Editing a nanobody against a TetR family regulator

The target is a TetR family transcriptional regulator from Pseudonocardiaceae.

Target sequence: MTELGLRERRQRRQRAELVSAGMRLFAERGFDATTVDEVADAAGVSRRTLFRYFGSKGDIVMEWARGTTSLLTAALRTRPLAEEPLTSLHAAFAAMCASIGGSSEDIRSVIEMIERSPSLRPYSLLKHARWEDALAELLAERRPELDPMRAALLARVSVAAFRTALDEWLRAAPGEADPLAEVNRAFALLTRLCPADAAGER

Starting nanobody, numbered sequentially along the chain: QVQLVESGGGLVQAEGSLRLSCLVSGDHFELYLMGWYRQAPGKQREFVARISFLGFTKYADSVRGRFTISKDNSKKTLYLQMGSLQPEDTAVYYCRLAWTEDYWGQGTQVTVSS

Backbone model:
């Protein structure tokens, strides 16, 4: 391990700790109401140190969003190459639910903030677009025989199914719904809506 | 394939401390939801603590304030620091990882004497 490699690993750990502290404060106090100074204080760093990593509060949210993209793409890579793409995409979103700990009230608060706060809507939309692009690119890489339009469509409808599942989960009272169950229901419904395309048009 | 090896259990006096470790083999350690569960004789396995890939923690009410879950991504190790131990904490402790699949360790015995 080089000195540069060790420094980069320490910086990545610090960045992740700042993201976790910032997202927690945003969920507890509201994004607009939370100051950069409060995030720095909660993370045990100076304002100057925080600005070395992030130019704004929004950058913290986008770094969190980048982490969720990595979680999805890594999960998709674990799937068998011969598996139906929609089945693999379903499994990737199920893995994200499992890894996030989606039945926790703390995690629900973060997700609700991201998905329902007007000031965070641009970041949520960009997050979903990045998921779509990353999943489409990975499908095309893994299955070069797929038509590019088909790969893009599969990625986008899978994100739509997940967004629909999240909406249903957030409508329920805290603790009354399981986000994984809603994801499974949404993907089952998607498959029934287009059975010939889901089963045979590969 | 992911394998989990717990260690750090043993016999300890009441009010004492132990640190459990769960060494994980396999890729993508940082992406799992990780947790500790325990099973006392004659009882059902129960949740103790968990930490998400983002570092969010949750604890059972019975251990809140006494136990701390943490992880070290570079060492691929999950920890449970247990303080102010009581005889009621006596159990086999299991680590669990959840993401693309659900993995359980073999367990490590913790015995708290009065």
């Amino acid at each position: 391990m080089t000195e540069l490699g060790l420094r980069e690993r320490r910086q990545r750990r610090q960045r992740a700790e700042l993201v976790s502290a910032g997202m927690r404060l945003f969920a507890e106090r509201g994004f607009d109401a939370t100051t950069v100074d409060e995030v720095a204080d909660a993370a045990g760093v100076s304002r100057r140190t925080l600005f070395r990593y992030f130019g704004s509060k929004g950058d913290i949210v986008m770094e969190w969003a980048r982490g969720t993209t990595s979680l999805l793409t890594a999960a998709l890579r674990t799937r068998p190459l011969a598996e139906e793409p929609l089945t693999s995409l379903h499994a990737a979103f199920a893995a994200m639910c499992a890894s996030i700990g989606g039945s926790s009230e703390d995690i629900r608060s973060v997700i609700e903030m991201i998905e329902r706060s007007p000031s965070l809507r641009p970041y949520s939309l960009l997050k979903h677009a990045r998921w779509e692009d990353a999943l489409a690119e990975l499908l095309a890489e893994r299955r070069p025989e797929l038509d590019p339009m088909r790969a893009a469509l599969l990625a986008r409808v899978s994100v739509a199914a997940f967004r629909t599942a999240l909406d249903e989960w957030l409508r329920a009272a805290p603790g009354e719904a399981d986000p994984l169950a809603e994801v499974n229901r949404a993907f089952a419904l998607l498959t029934r809506l287009c059975p010939a395309d889901a089963a045979g048009e590969r | 394939q992911v394998q989990l090896v717990e260690s750090g259990g043993g016999l300890v006096q009441a009010e004492g401390s132990l640190r459990l470790s769960c060494l994980v083999s396999g890729d993508h350690f940082e992406l799992y939801l990780m947790g500790w569960y325990r099973q006392a004789p004659g009882k059902q396995r129960e949740f103790v603590a968990r930490i998400s890939f983002l570092g969010f923690t949750k604890y059972a009410d019975s251990v809140r304030g006494r136990f701390t879950i943490s992880k070290d991504n570079s060492k691929k190790t999950l920890y449970l620091q247990m303080g102010s131990l009581q005889p009621e904490d006596t159990a086999v402790y299991y680590c669990r990882l959840a993401w693309t699949e659900d993995y359980w360790g073999q367990g490590t015995q913790v015995t708290v004497s009065s």

The structures here are computed, not measured, so every effect on binding is a prediction.

What does Tyr32Glu + Phe53Tyr + Lys58Arg do to the binder? Tyr32 in CDR1 grazes target Ser99. In CDR2, Phe53 rests against target Leu71 and Ile100, and Lys58 brushes target Ser104.

Prediction: Binding is much weaker, with no reliable placement on the target. A hydroxyl may be costly beside those nonpolar side chains, but any of the edits could be responsible.

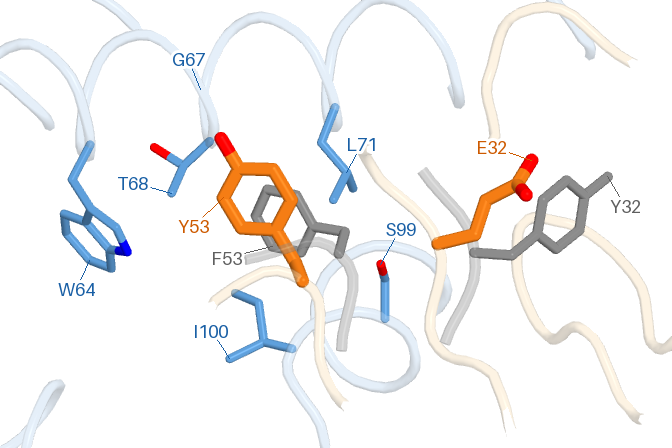
Phe53Tyr and Tyr32Glu near target Leu71, Ser99 and Ile100, with old side chains gray, new ones orange and target residues blue. Each close-up shows one of several predicted models, with close polar atoms joined by dashes; some don't hold up in repeat predictions, and the text doesn't count them.

How about Leu33Phe + Leu54Met? Binder Leu33 in CDR1 touches target Ser99 and Gly101. Leu54 in CDR2 meets target Trp64, and its backbone hydrogen-bonds to target Ser20.

Prediction: This mutant is expected to be a far weaker binder and has no dependable bound arrangement. A ring at 33 might crowd the target's backbone, though the edits cannot be separated.

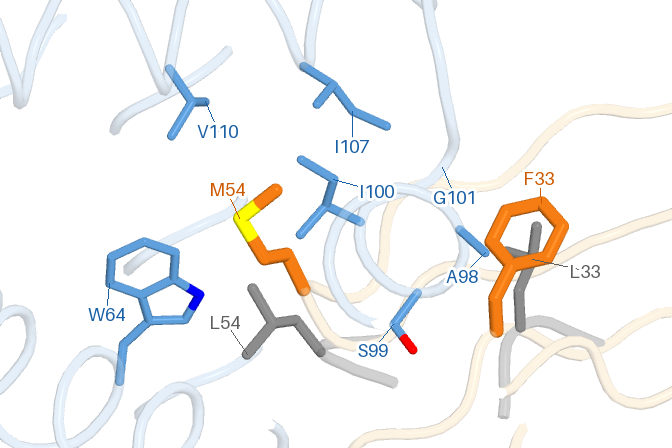
Leu54Met and Leu33Phe near target Trp64, Ser99 and Gly101.

What follows from Tyr32Lys + Leu33Pro + Trp99Ile? Binder Tyr32 and Leu33 both adjoin target Ser99, while Trp99 in CDR3 covers target Leu71, Ala74, Ala75, Ala95 and Ser99.

Prediction: Binding is sharply reduced, and the complex is uncertain. Isoleucine may cover too little of this alanine-rich surface, or the other edits may disturb CDR1.

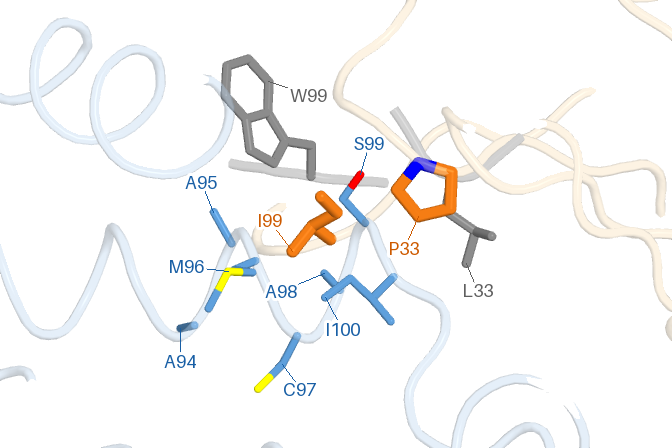
Trp99Ile and Leu33Pro overlaid on the earlier complex, near target Ala95, Ala98 and Ser99.

What about Leu54Phe alone? The binder's leucine has Trp64 and Ser20 as its target partners.

Prediction: The edit is expected to enhance affinity, and this mutant becomes the incumbent. Phe54 keeps both contacts and also reaches target Ile100 and Ile107. The larger ring probably fills a hydrophobic space more completely.

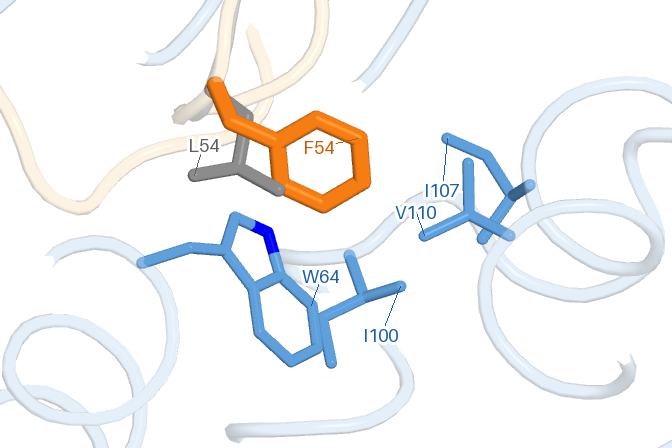
Leu54Phe among target Trp64, Ile100 and Ile107.

How does Gly55Tyr fare next door? The backbone of binder Gly55 hydrogen-bonds to target Arg24.

Prediction: Binding is weaker than the incumbent's. Tyr55 reaches target Ala16, but the hydrogen bond disappears. Binder Phe54 gains target Gly67 and loses Ile107, while binder Phe53 and Phe56 lose target Ile100 and Asp106, respectively. In this background, the new ring seems to cost more contact than it supplies.

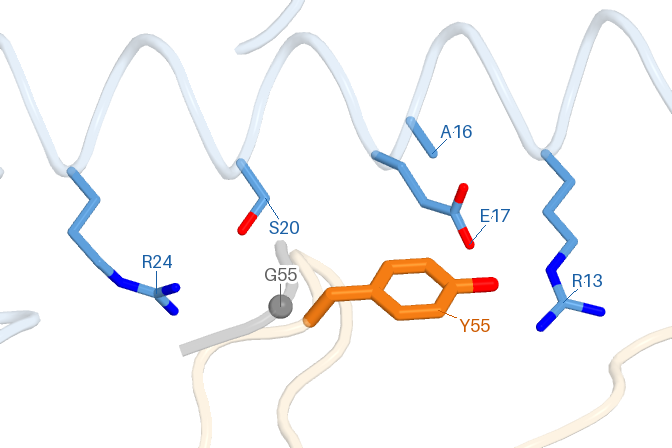
Gly55Tyr near target Ala16, Ser20 and Arg24.

What happens with His28Asn + Leu31Phe + Phe53Pro? In CDR1, His28 skims target Ala74, and Leu31 touches target Leu71 while its backbone hydrogen-bonds to target Ser99. Binder Phe53 lies against target Gly67, Leu71 and Ile100.

Prediction: Binding is improved, and all three edits carry forward. Asn28 stays peripheral, while Phe31 keeps the leucine's contacts and adds target Ser70 and Ala74. Pro53 meets target Leu71 and Ser99, and binder Phe54 trades target Ile107 for Gly67. Broader coverage at 31 or a stiffer CDR2 could help, but neither is tested alone.

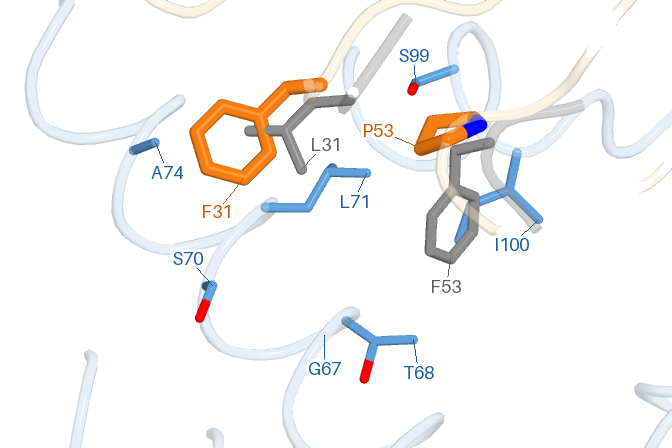
Leu31Phe and Phe53Pro near target Ser70, Leu71, Ala74 and Ser99.

Where does Phe31Tyr + Tyr32Glu lead? Binder Phe31 spans target Ser70, Leu71 and Ala74 and holds the backbone bond to target Ser99, which Tyr32 only grazes.

Prediction: The pair is expected to reduce affinity greatly. Tyr31 covers the same residues without the hydrogen bond, and Glu32 finds no lasting partner. Binder Phe56 loses target Met23, and binder Thr100 loses target Ala75. Tyr32 may support the loop's shape despite its slight contact, although the added hydroxyl at 31 could also matter.

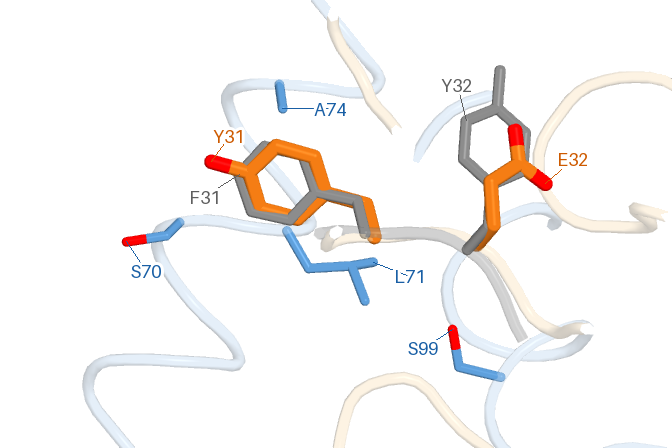
Phe31Tyr and Tyr32Glu near target Ser70, Leu71, Ala74 and Ser99.

What would Phe31Val + Tyr32Phe + Phe54Thr do? Binder Phe31 and Tyr32 sit as just described, and Phe54 now contacts target Trp64, Gly67, Thr68 and Ile100.

Prediction: Binding is far weaker, and no convincing complex emerges. Replacing two interface rings with short, branched side chains plausibly removes too much hydrophobic surface, though the blame cannot be divided.

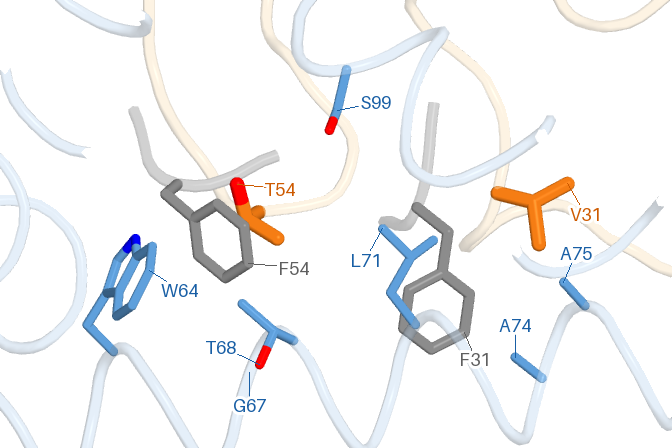
Phe54Thr and Phe31Val near target Trp64, Gly67, Thr68 and Leu71.

What is the effect of Pro53Ile? The binder's proline sits against target Leu71 and Ser99.

Prediction: This edit is predicted to weaken binding. Ile53 keeps both partners, yet binder Phe54 loses target Gly67 and Thr68, and binder Phe56 loses target Met23. Proline restricts backbone rotation, so it may serve here by positioning the neighboring rings.

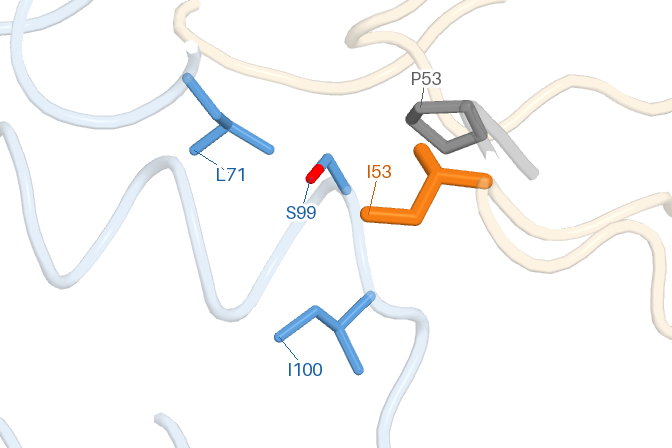
Pro53Ile near target Leu71, Ser99 and Ile100.

How does Gly55Ser + Phe56Ser + Trp99Met compare? In CDR2, Gly55 brushes target Ser20, and Phe56 meets target Met23, Ile107 and Val110. Binder Trp99 covers the patch around target Ala75 and Ala95.

Prediction: The mutant is expected to be a weaker binder. Ser55 and Ser56 make only glancing contact, and Met99 misses target Ala95 and Ser99. Binder Phe31 loses its backbone bond, and Pro53 leaves target Leu71. Binder Thr100 gains a hydrogen bond to target Thr78 and contacts with Arg79 and Ala91, apparently too little to offset two missing rings.

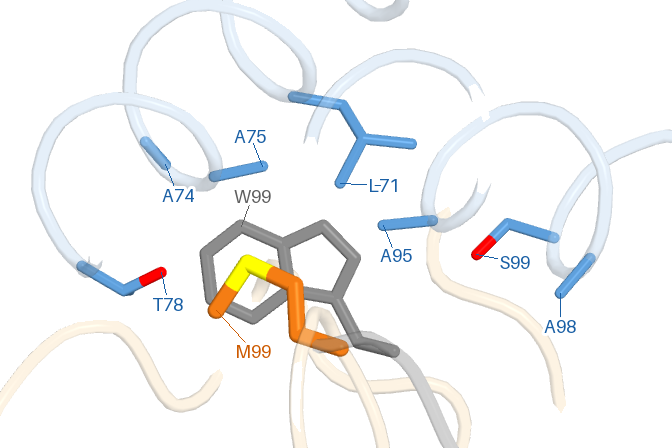
Trp99Met near target Leu71, Ala74, Ala75 and Ala95.

And Arg50Glu + Ser52Gly, both in CDR2? In the incumbent, Arg50 only skims target Ser104, and Ser52 only skims target Ser99.

Prediction: Binding is stronger, making this the new incumbent. Glu50 has no persistent target partner, Gly52 remains marginal, and binder Phe56 loses target Met23. The contacts do not explain the gain, which might involve charge or loop geometry.

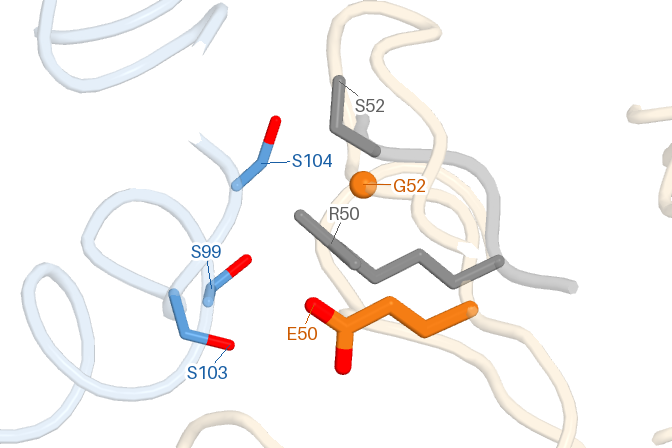
Arg50Glu and Ser52Gly near target Ser99, Ser103 and Ser104.

What comes of Tyr32Gly + Thr100Val? Binder Tyr32 still grazes target Ser99, and Thr100 in CDR3 touches target Ala75.

Prediction: Binding is greatly reduced. Gly32 keeps a faint contact, Val100 meets target Thr78 instead, and binder Phe54 loses its backbone bond to target Ser20. A structural role for Tyr32 would fit, but it never changes alone.

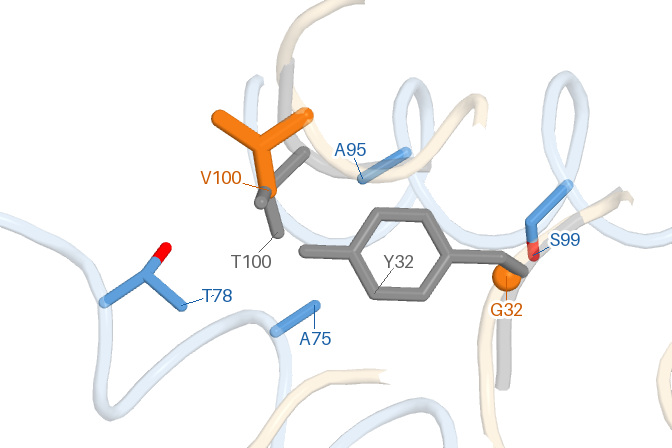
Thr100Val and Tyr32Gly near target Ala75, Thr78 and Ser99.

What does Gly55Tyr do in the present incumbent? Here binder Gly55 lies in light contact with target Ser20 and Arg24.

Prediction: Binding is essentially unchanged, and the incumbent stays. Tyr55 again reaches target Ala16, but its neighbors keep their contacts and there is no Arg24 hydrogen bond to lose. The cost of an edit seems to depend on the loop around it.

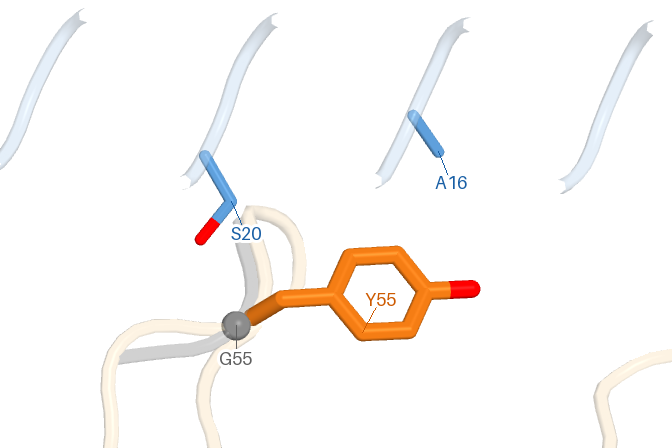
Gly55Tyr near target Ala16 and Ser20.

What about Phe56Lys? The binder's ring lies against target Arg24, Asp106, Ile107 and Val110.

Prediction: Expect a much weaker binder, sitting differently on the target. Lys56 retains only Asp106. Binder Phe31 moves to target Trp64, losing Ser70, Ala74 and its backbone bond, while binder Asn28 hydrogen-bonds to target Ser70 and touches Leu71. An opposite charge beside Asp106 seemingly cannot replace the ring's hydrophobic contacts.

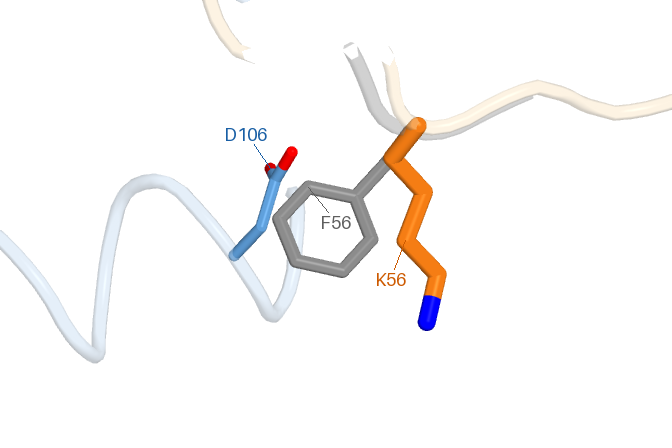
Phe56Lys beside target Asp106, with the earlier binder overlaid on the mutant.

How does Gly55Tyr + Ala98Glu turn out? Binder Gly55 brushes target Ser20 and Arg24, and the binder's Ala98 in CDR3 brushes the target's Ala98 and Ser99.

Prediction: The combination is predicted to weaken binding. Tyr55 touches target Ala16, Glu98 presses against target Ala98, and binder Trp99 gains target Thr78, but binder Phe31 loses its backbone bond. Since Gly55Tyr alone is neutral in this incumbent, Ala98Glu is the likely cause, perhaps by placing a charge against a nonpolar methyl group.

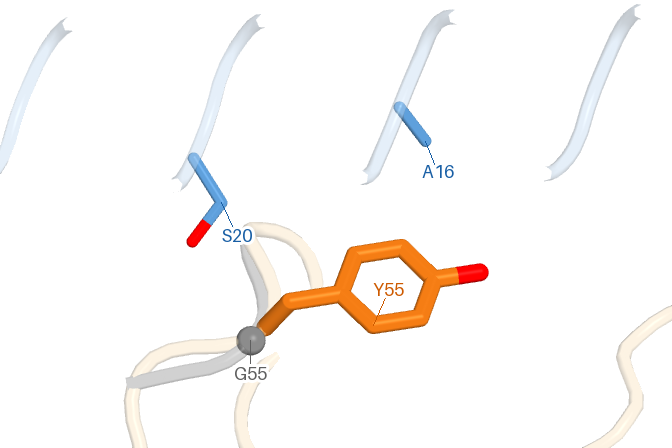
Gly55Tyr in the double mutant, near target Ala16 and Ser20.

What happens with Pro53Ala + Trp99Lys? Both binder residues touch target Leu71 and Ser99, and Trp99 also covers target Ala74, Ala75 and Ala95.

Prediction: Binding is much weaker, with no trustworthy placement. Lysine probably suits that nonpolar patch poorly, and alanine may loosen CDR2, though their shares are unknown.

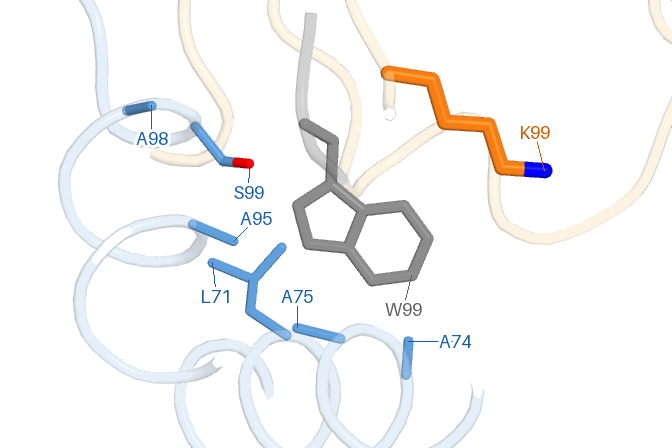
Trp99Lys near target Leu71, Ala74, Ala75 and Ala95.

The best design overall carries His28Asn + Leu31Phe + Arg50Glu + Ser52Gly + Phe53Pro + Leu54Phe and is expected to be a far stronger binder than the starting nanobody. Its confidently modeled interface also includes hydrogen bonds from binder Lys58 to target Ser103 and from framework Ser74 to target Arg9.

Final sequence: QVQLVESGGGLVQAEGSLRLSCLVSGDNFEFYLMGWYRQAPGKQREFVAEIGPFGFTKYADSVRGRFTISKDNSKKTLYLQMGSLQPEDTAVYYCRLAWTEDYWGQGTQVTVSS

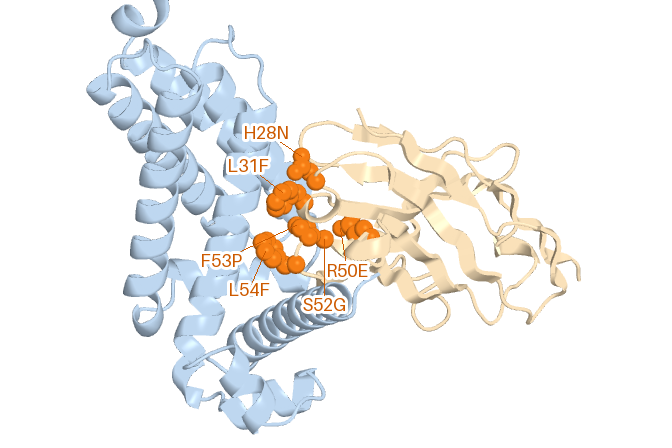
The whole final complex, with the target pale blue, the binder pale orange and side chains that differ from the start as orange spheres.

So what does this target want? The predictions favor aromatic rings against its helices: binder Phe31 over target Leu71 and Ala74, Phe54 by target Trp64 and Ile100, Phe56 by target Ile107 and Val110, and Trp99 across target Ala74, Ala75 and Ala95. Single edits support 54 and 56, while the case for 31 and 99 rests on combinations. The predictions also favor proline at binder position 53 and keeping the backbone bonds from Phe31 to target Ser99 and from Phe54 to target Ser20.

They argue against shrinking those rings or replacing them with charged side chains, and against glutamate at binder position 98. More tentatively, they favor leaving binder Tyr32 and Leu33 alone and keeping Glu50 with Gly52, while a ring at 55 offers no predicted gain.